Target, the nuclear pore complex protein Nup160-like from Euteleostomi (the chain shown may be a single domain of it): MSESLPPHGTQGSVSVVELKRSSMMRRFSGWMPTAIRGDQSPSDRALSLAVRELEEDCFIFALCQDHKLRMWSFTEQACVLEADMLDYMPACKGVKRNPGNGHRLRLAFSPNTGLCLCVYLAVPQRGQFTVLQLVAAGNQRYSLEHISSLFTTQETLVDFSLTPTDIWGVWVDESNAAVVKYINFEDNSAGQWNQVFVQPPR
Starting design, an 86-residue helical minibinder: SEEEEDAEEADEIEEYLDSIDEDKLSPKARKRYRRLKKLIKQYQAELKLVQERDNASLRQILKALINFIRRMYRKFKKLLAEEAAQ

Predicted structure:
Amino acid sequence: MSESLPPHGTQGSVSVVELKRSSMMRRFSGWMPTAIRGDQSPSDRALSLAVRELEEDCFIFALCQDHKLRMWSFTEQACVLEADMLDYMPACKGVKRNPGNGHRLRLAFSPNTGLCLCVYLAVPQRGQFTVLQLVAAGNQRYSLEHISSLFTTQETLVDFSLTPTDIWGVWVDESNAAVVKYINFEDNSAGQWNQVFVQPPR
Amino acid sequence: SEEEEDAEEADEIEEYLDSIDEDKLSPKARKRYRRLKKLIKQYQAELKLVQERDNASLRQILKALINFIRRMYRKFKKLLAEEAAQ
Repeated sequence: MSESLPPHGTQGSVSVVELKRSSMMRRFSGWMPTAIRGDQSPSDRALSLAVRELEEDCFIFALCQDHKLRMWSFTEQACVLEADMLDYMPACKGVKRNPGNGHRLRLAFSPNTGLCLCVYLAVPQRGQFTVLQLVAAGNQRYSLEHISSLFTTQETLVDFSLTPTDIWGVWVDESNAAVVKYINFEDNSAGQWNQVFVQPPR
Repeated sequence: SEEEEDAEEADEIEEYLDSIDEDKLSPKARKRYRRLKKLIKQYQAELKLVQERDNASLRQILKALINFIRRMYRKFKKLLAEEAAQ
């Protein structure tokens, strides 16, 4: 056990710059194993995951129980981005978390537009989607640019997918019939979803 | 099982990397070599945790990690071949 990390003294102080970078540079911190394994830290437990290879690295994107989106880098072995999704969806503050079919993360990539993320936060009567663009700000630094936030439909969401331009979803109405709708997340006047009238898929 | 085959592959890649003299690698190849060794170490550590606790999210992460290791390994071997041809 000569290689054990010292528990004291290394946690006594963190500079403002180091605090920002330590959320991005936590190498072998408890976050990644805890958030994914569902251990003793339930607030940062991952509820929805996506994995994406980008720029000679591979990243885990996790939407966590505390409503934060975290991005873990394989090559840095650290969290390189942490963002509070409630900053984009303040109407979702104070709503109790529902673990079953609640919060969800989906990605879309295009060589022209890069990586987009869509975060869905479940709210009992009115869930919200937020679409974000991942922006590289230099070596190993990333940020998120907000594209849009949209309310779900009145039906019950089953699942959704993201394309570079649209959100596509499947809902069930009160008769338990499938309804397919889509919306362009950059060009959507008044948040109106477009319904597709096809034989129910699936 | 596929997980056992993946684990054997990671061990084989590690054995190959251990046979290479790091000091003889170009700076670019050495950077990739060190990155690969770190990724393999991470894979082996996380595999032990998954075997102690069955967790679908950890299995997904492990699969992504071994797939990334494979791609990095192919790129590393391609770089060595290109440099040897110069």

The binder meets the target mainly through its second and third helices. On the target, the site combines a helical stretch (Met32, Pro33, Ile36, Arg37), strands (including Leu47 to Val51, Glu53, Asp57, Cys58, Ile60 and Gln77) and loops that contribute Ala46, Glu56, Phe74 and Thr75. It is a greasy surface with acidic residues along one side. In the starting design, the binder's Leu39, Leu58, Ile61, Leu65 and Phe68 cover the greasy part, while its Arg71 pairs with the target's Glu53 and its Arg53 with the target's Asp39. The structures and the effects on binding described here are all computed, so treat them as a model's reasonable guesses, not as laboratory results. Each variant is built on the best design so far, which at first is the starting design.

The first mutation is I61H, in the middle of the binder's helix 3. I61H seems to diminish affinity, and the predicted loss is large. Ile61 rests against the target's Ile36, Ile60 and Phe74; with His61, the model no longer places the binder with confidence. A likely reason is that histidine is more polar than isoleucine and suits these greasy neighbors poorly. The starting design remains the reference.

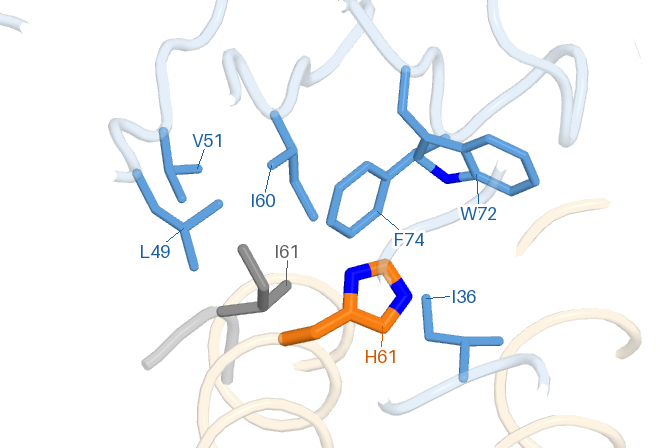
I61H in close-up, with the old side chain in gray, the new one in orange and target residues such as Ile36, Ile60 and Phe74 in blue. Dashes in these pictures mark polar contacts in a single prediction; the description keeps to bonds found in a majority of the models.

The next variant combines K38H and E46P in helix 2 with S57A and R71F in helix 3. The K38H, E46P, S57A, R71F variant is a drop; it is predicted to bind the target far worse. Lys38, Glu46 and Ser57 make only light contact beforehand, but Arg71 forms a salt bridge with the target's Glu53. Phenylalanine has no charge to keep that bridge, which may contribute. Proline also tends to disrupt helices, so the four effects cannot be separated. The starting design stays in place.

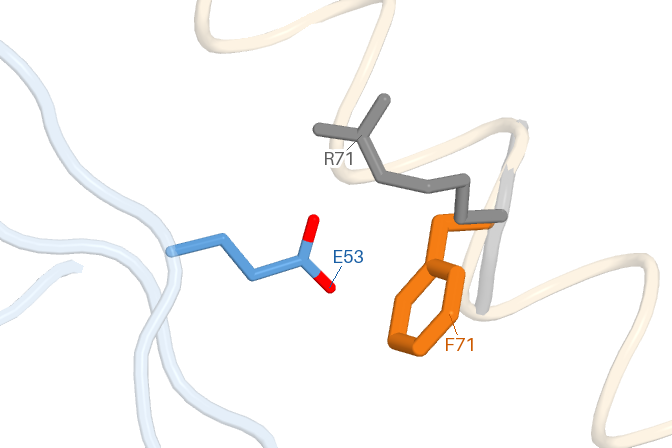
R71F laid onto the earlier design's pose, beside the target's Glu53.

R32Y, in helix 2, comes together with F68K, in helix 3. Affinity annotation (R32Y, F68K): a large predicted decline from the best design so far. Arg32 has no steady partner on the target, whereas Phe68 sits among Glu53, Glu56, Asp57, Cys58, Phe74 and Thr75. Lysine could in principle attract the acidic residues there, but it gives up a nonpolar ring, and that is probably the greater cost. The pose is no longer confident, and the design is not carried forward.

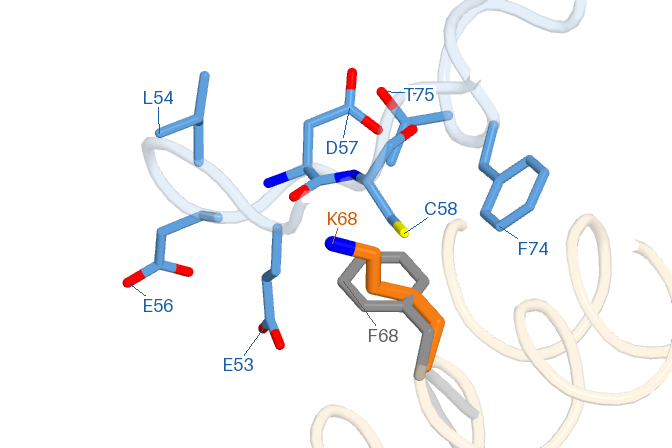
F68K laid onto the earlier design's pose, among target residues including Glu53, Asp57 and Phe74.

Now four mutations arrive at once: L39Y, R53K, S57I and F68E. For binding to the target, L39Y, R53K, S57I and F68E are together predicted to be very harmful. Leu39 lies against the target's Phe74, Arg53 pairs with its Asp39, and Phe68 fills the same mixed pocket as before. Glu68 would place a negative charge among acidic target residues, a plausible source of trouble, though the other three changes may share the blame. Again no reliable pose emerges, and the starting design is kept.

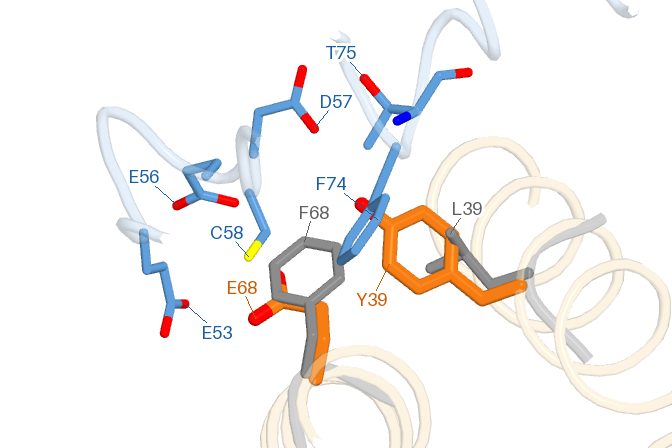
F68E and L39Y laid onto the earlier design's pose, with target residues including Glu56, Asp57 and Phe74.

R35Q, K38R, R71M and K75R all touch the edges of the interface. When R35Q, K38R, R71M and K75R are introduced into the best design so far, predicted binding to the target is weakened. Met71 still lies against the target's Glu53 but loses the salt bridge, while Arg75 gains one with that same residue. The binder also shifts, and Leu58 loses its contact with the target's Ile36. The new charge pair apparently does not make up for the other changes. The reference is unchanged.

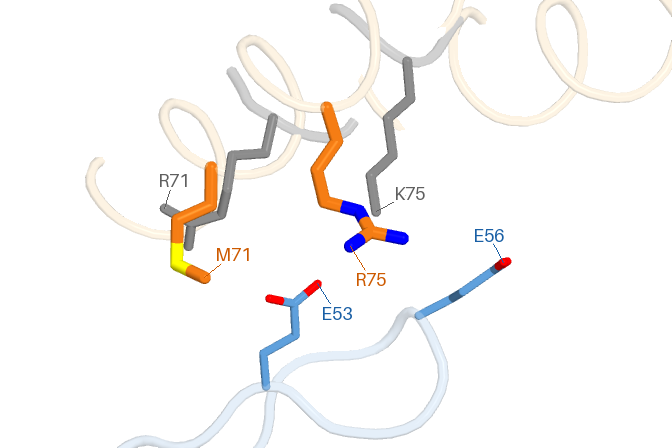
R71M and K75R near the target's Glu53 and Glu56.

Position 68 returns with a gentler change, F68Y, alongside R53Q. Looking at R53Q and F68Y, the predicted binding verdict is strongly unfavorable. Gln53 loses the salt bridge to the target's Asp39. Tyr68 keeps its ring against Asp57, Cys58 and Phe74, and hydrogen-bonds to the backbone of Glu56, but no longer lies against Glu53 or Thr75. The added hydroxyl perhaps makes this spot too polar, although R53Q may matter as well. Neither mutation is retained.

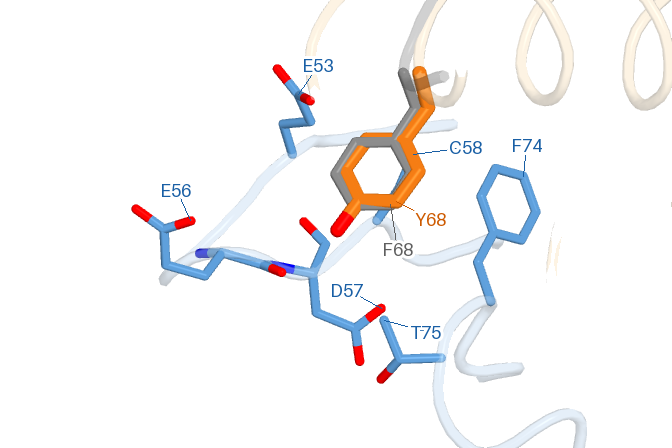
F68Y among target residues including Glu56, Asp57, Cys58 and Phe74.

L58F stands alone, in helix 3. L58F seems to diminish affinity, a plain loss by prediction. Leu58 nestles against the target's Ile36 and Arg37, and Phe58 has no steady contact with the target at all. Both side chains are greasy, so size is the likelier problem: the larger ring may not fit where leucine does. Leu58 stays.

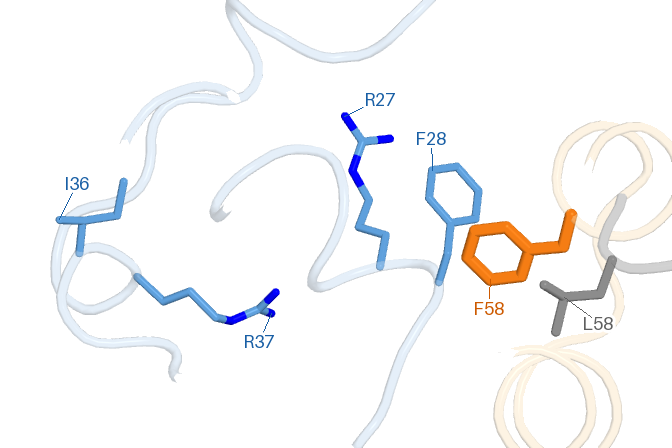
L58F near the target's Phe28, Ile36 and Arg37.

L65F makes a similar swap further along the same helix. The L65F variant is a drop; it is predicted to bind the target worse. Phe65 still rests on the target's Phe74, as Leu65 does, but the binder's Gln42 loses its hydrogen bond to the target's Gln77. The extra bulk may disturb the neighborhood, though the contacts alone do not settle the matter. Leu65 remains.

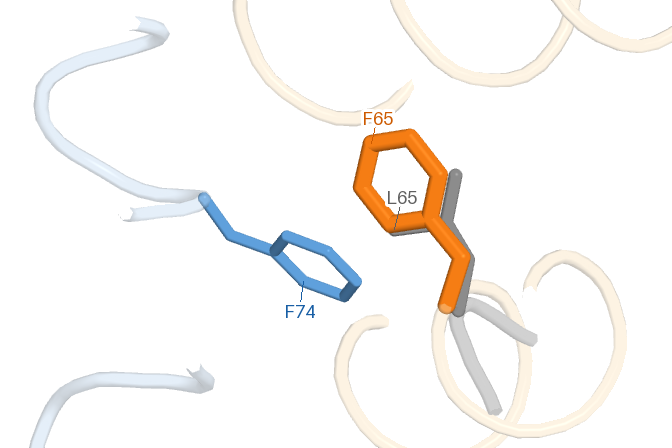
L65F against the target's Phe74.

The same position now shrinks, as L65A, paired with R35M in helix 2. Affinity annotation (R35M, L65A): a predicted improvement over the best design so far. Met35 settles against the target's Thr75, which Arg35 only grazes. Ala65 touches both Trp31 and Phe74, and Leu58 gains contact with Met32. The Gln42 hydrogen bond to Gln77 is lost here too, so that loss alone need not be decisive. A smaller residue at 65 may allow a closer fit, but the two mutations are not separated. Both carry forward.

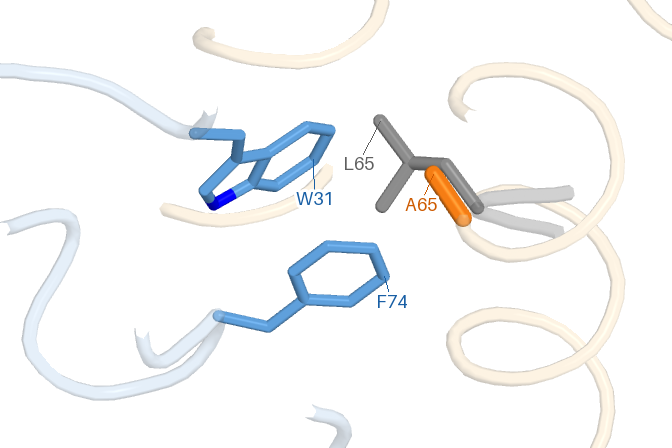
L65A beside the target's Trp31 and Phe74.

On this new background come M35L, L58F, I61V and R71V. For binding to the target, M35L, L58F, I61V and R71V are together predicted to be harmful. Leu35 keeps the Thr75 contact, and Val61 still meets Met32 and Ile60 while adding Ile36. Phe58, however, keeps only Met32 of its earlier partners, losing Ile36 and Arg37, and Val71 cannot make the hydrogen bonds Arg71 makes to the backbone of Leu54 and Glu55. Those losses probably outweigh the gains. The previous design stands.

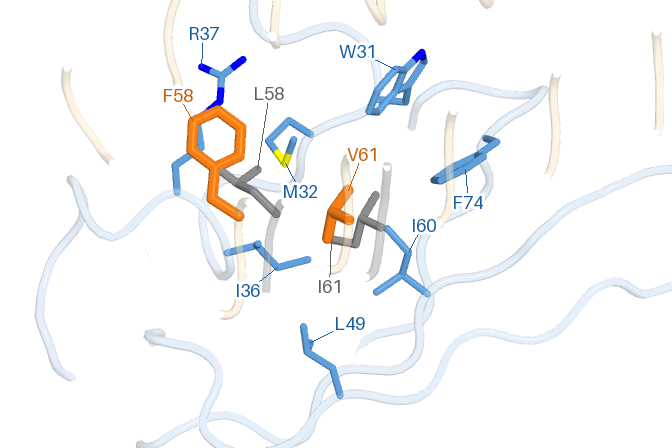
I61V and L58F near target residues including Met32, Ile36, Arg37 and Ile60.

L39E, Y43D and L49Y change helix 2, and N55R the loop after it. When L39E, Y43D, L49Y and N55R are introduced into the best design so far, predicted binding to the target is greatly weakened. Leu39 lies against the target's Trp31 and Phe74; Glu39 instead hydrogen-bonds to Gln77. Tyr49 trades Arg37 for Arg45, and the whole pose moves. Putting a charge where leucine meets two aromatic rings is a plausible cost, though not a proven one among four changes. None is kept.

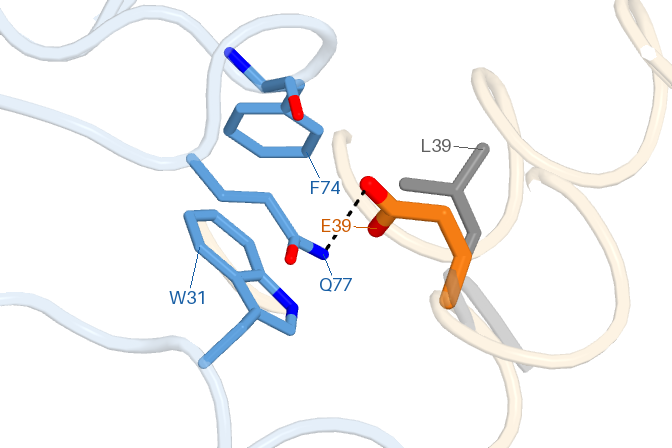
L39E, with the old binder laid onto the new pose, near the target's Trp31, Phe74 and Gln77.

K38I, E46Q and L49V fall in helix 2, and N67Y in helix 3. Looking at K38I, E46Q, L49V and N67Y, the predicted binding verdict is strongly unfavorable. Ile38 still touches the target's Gln77 but loses the backbone hydrogen bond, Gln46 loses a salt bridge with Arg37, and Val49 loses leucine's contact with that same arginine. Valine is shorter than leucine, which may explain the last loss; Tyr67 changes little. The reference is unaltered.

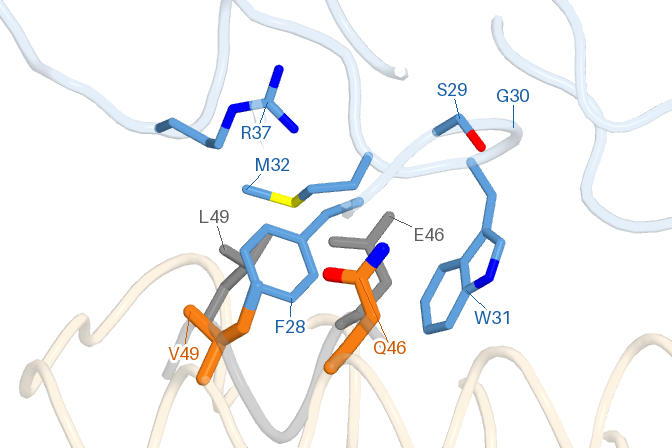
E46Q and L49V near target residues including Trp31, Met32 and Arg37.

S57F is a single change at the start of helix 3. S57F seems to enhance affinity, according to the prediction. Ser57 only brushes the target's Ile36 and Leu49, whereas Phe57 spreads over Ala46, Leu47, Ser48 and Leu49. The binder shifts, and Ile61 gains contact with Leu49. A large greasy side chain probably covers this strand surface better than a small polar one. Phe57 joins the best design so far.

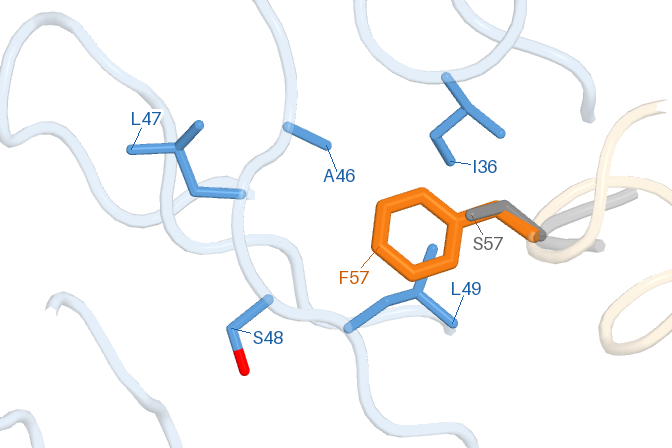
S57F against the target's Ala46, Leu47, Ser48 and Leu49.

Q42L, A45G and E46V sit in helix 2, and R53N in the loop beyond. The Q42L, A45G, E46V, R53N variant is a keeper; it is predicted to bind the target better. Leu42 leaves Trp31 and Gln77 for Phe74, a natural greasy pairing. Val46 gives up the salt bridge to Arg37, but the binder's Glu52 forms one in its place. Gly45 and Asn53 have no steady contact. The pose shifts, Leu49 gains Pro33, and no single mutation can claim the benefit. All four are carried forward.

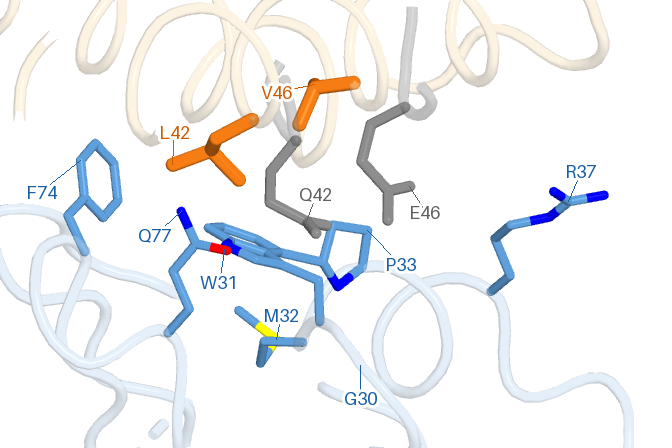
Q42L and E46V near target residues including Trp31, Arg37, Phe74 and Gln77.

E52D, in helix 2, joins A64V, R71I and K75R in helix 3. Affinity annotation (E52D, A64V, R71I, K75R): a large predicted decline from the best design so far. Val64 actually touches more of the target, adding Cys58 and Phe74 to Val51. Yet Asp52 swaps its salt bridge from Arg37 to Arg21, and positions 71 and 75 lose theirs to Glu53 and Glu56. Phe57 also loses Leu47 and Ser48 as the pose moves. The lost charge pairs may outweigh the added grease. The design is set aside.

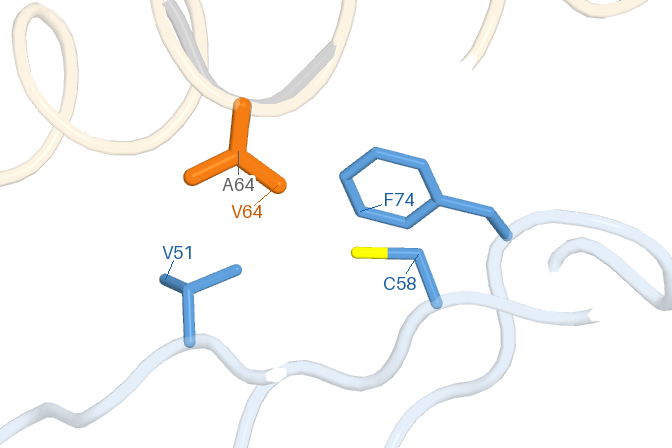
A64V, with the old binder laid onto the new pose, near the target's Val51, Cys58 and Phe74.

K75I tests the end of helix 3 on its own. For binding to the target, K75I is predicted to be inconsequential. Lys75 pairs with the target's Glu56, and Ile75 has no steady partner. In the shifted pose, however, the binder's Arg32 forms a salt bridge with Glu56, and Ile61 regains Met32 and Phe74, while Glu52 loses Arg37 and Leu58 loses Ile36. Gains and losses perhaps cancel. With no advantage predicted, Lys75 stays.

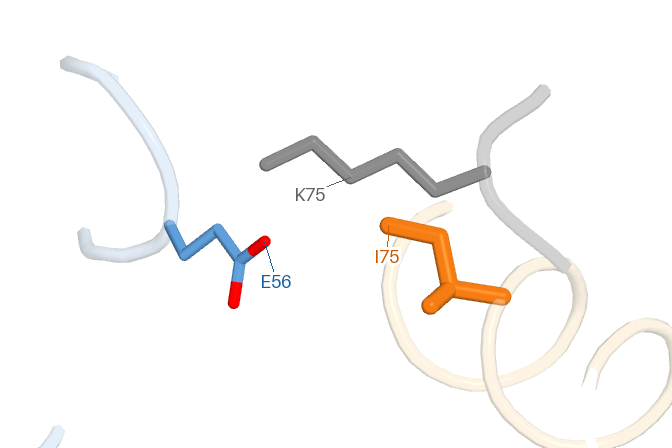
K75I near the target's Glu56.

The overall best is therefore the design carrying R35M, L65A, S57F, Q42L, A45G, E46V and R53N, predicted to bind far better than the starting design: SEEEEDAEEADEIEEYLDSIDEDKLSPKARKRYRMLKKLIKLYQGVLKLVQENDNAFLRQILKAAINFIRRMYRKFKKLLAEEAAQ

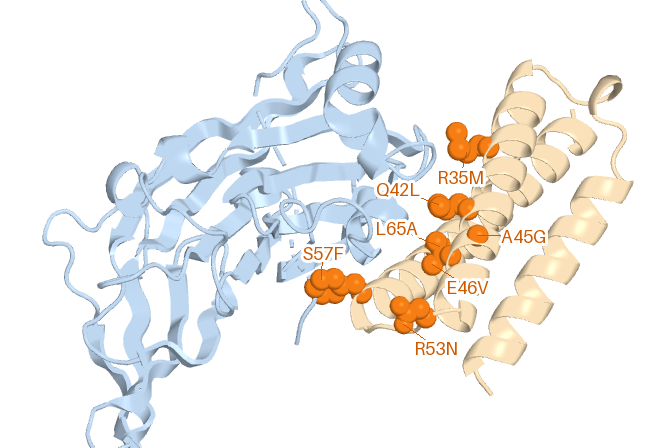
The whole final complex, with the target in pale blue, the binder in pale orange and the side chains that differ from the start as orange spheres.

What this target seems to want is a greasy, well-fitted core with charges at its rim. The predictions favor isoleucine at 61, where histidine alone is very costly, and leucine at 58, where phenylalanine does poorly alone and in company. They favor phenylalanine at 57, the clearest single gain, to cover the strand around Leu47 to Leu49. At 68 they favor keeping phenylalanine: lysine, glutamate and tyrosine all accompany large losses, though never alone. Leucine at 39 and 49 looks worth keeping for similar reasons, with the same caution. At 65, small alanine appears better than bulky phenylalanine, and leucine at 42 and methionine at 35 belong to successful combinations.

Around that core, arginine at 71 suits the target's Glu53, and every variant that replaces it fares worse, always alongside other changes. Glutamate at 52 can pair with the target's Arg37. Lysine at 75 can pair with Glu56 but seems dispensable. The main things to avoid are polar or charged side chains against the target's greasy patch, oversized rings where leucine or alanine fits, and the assumption that more contacts always mean stronger predicted binding.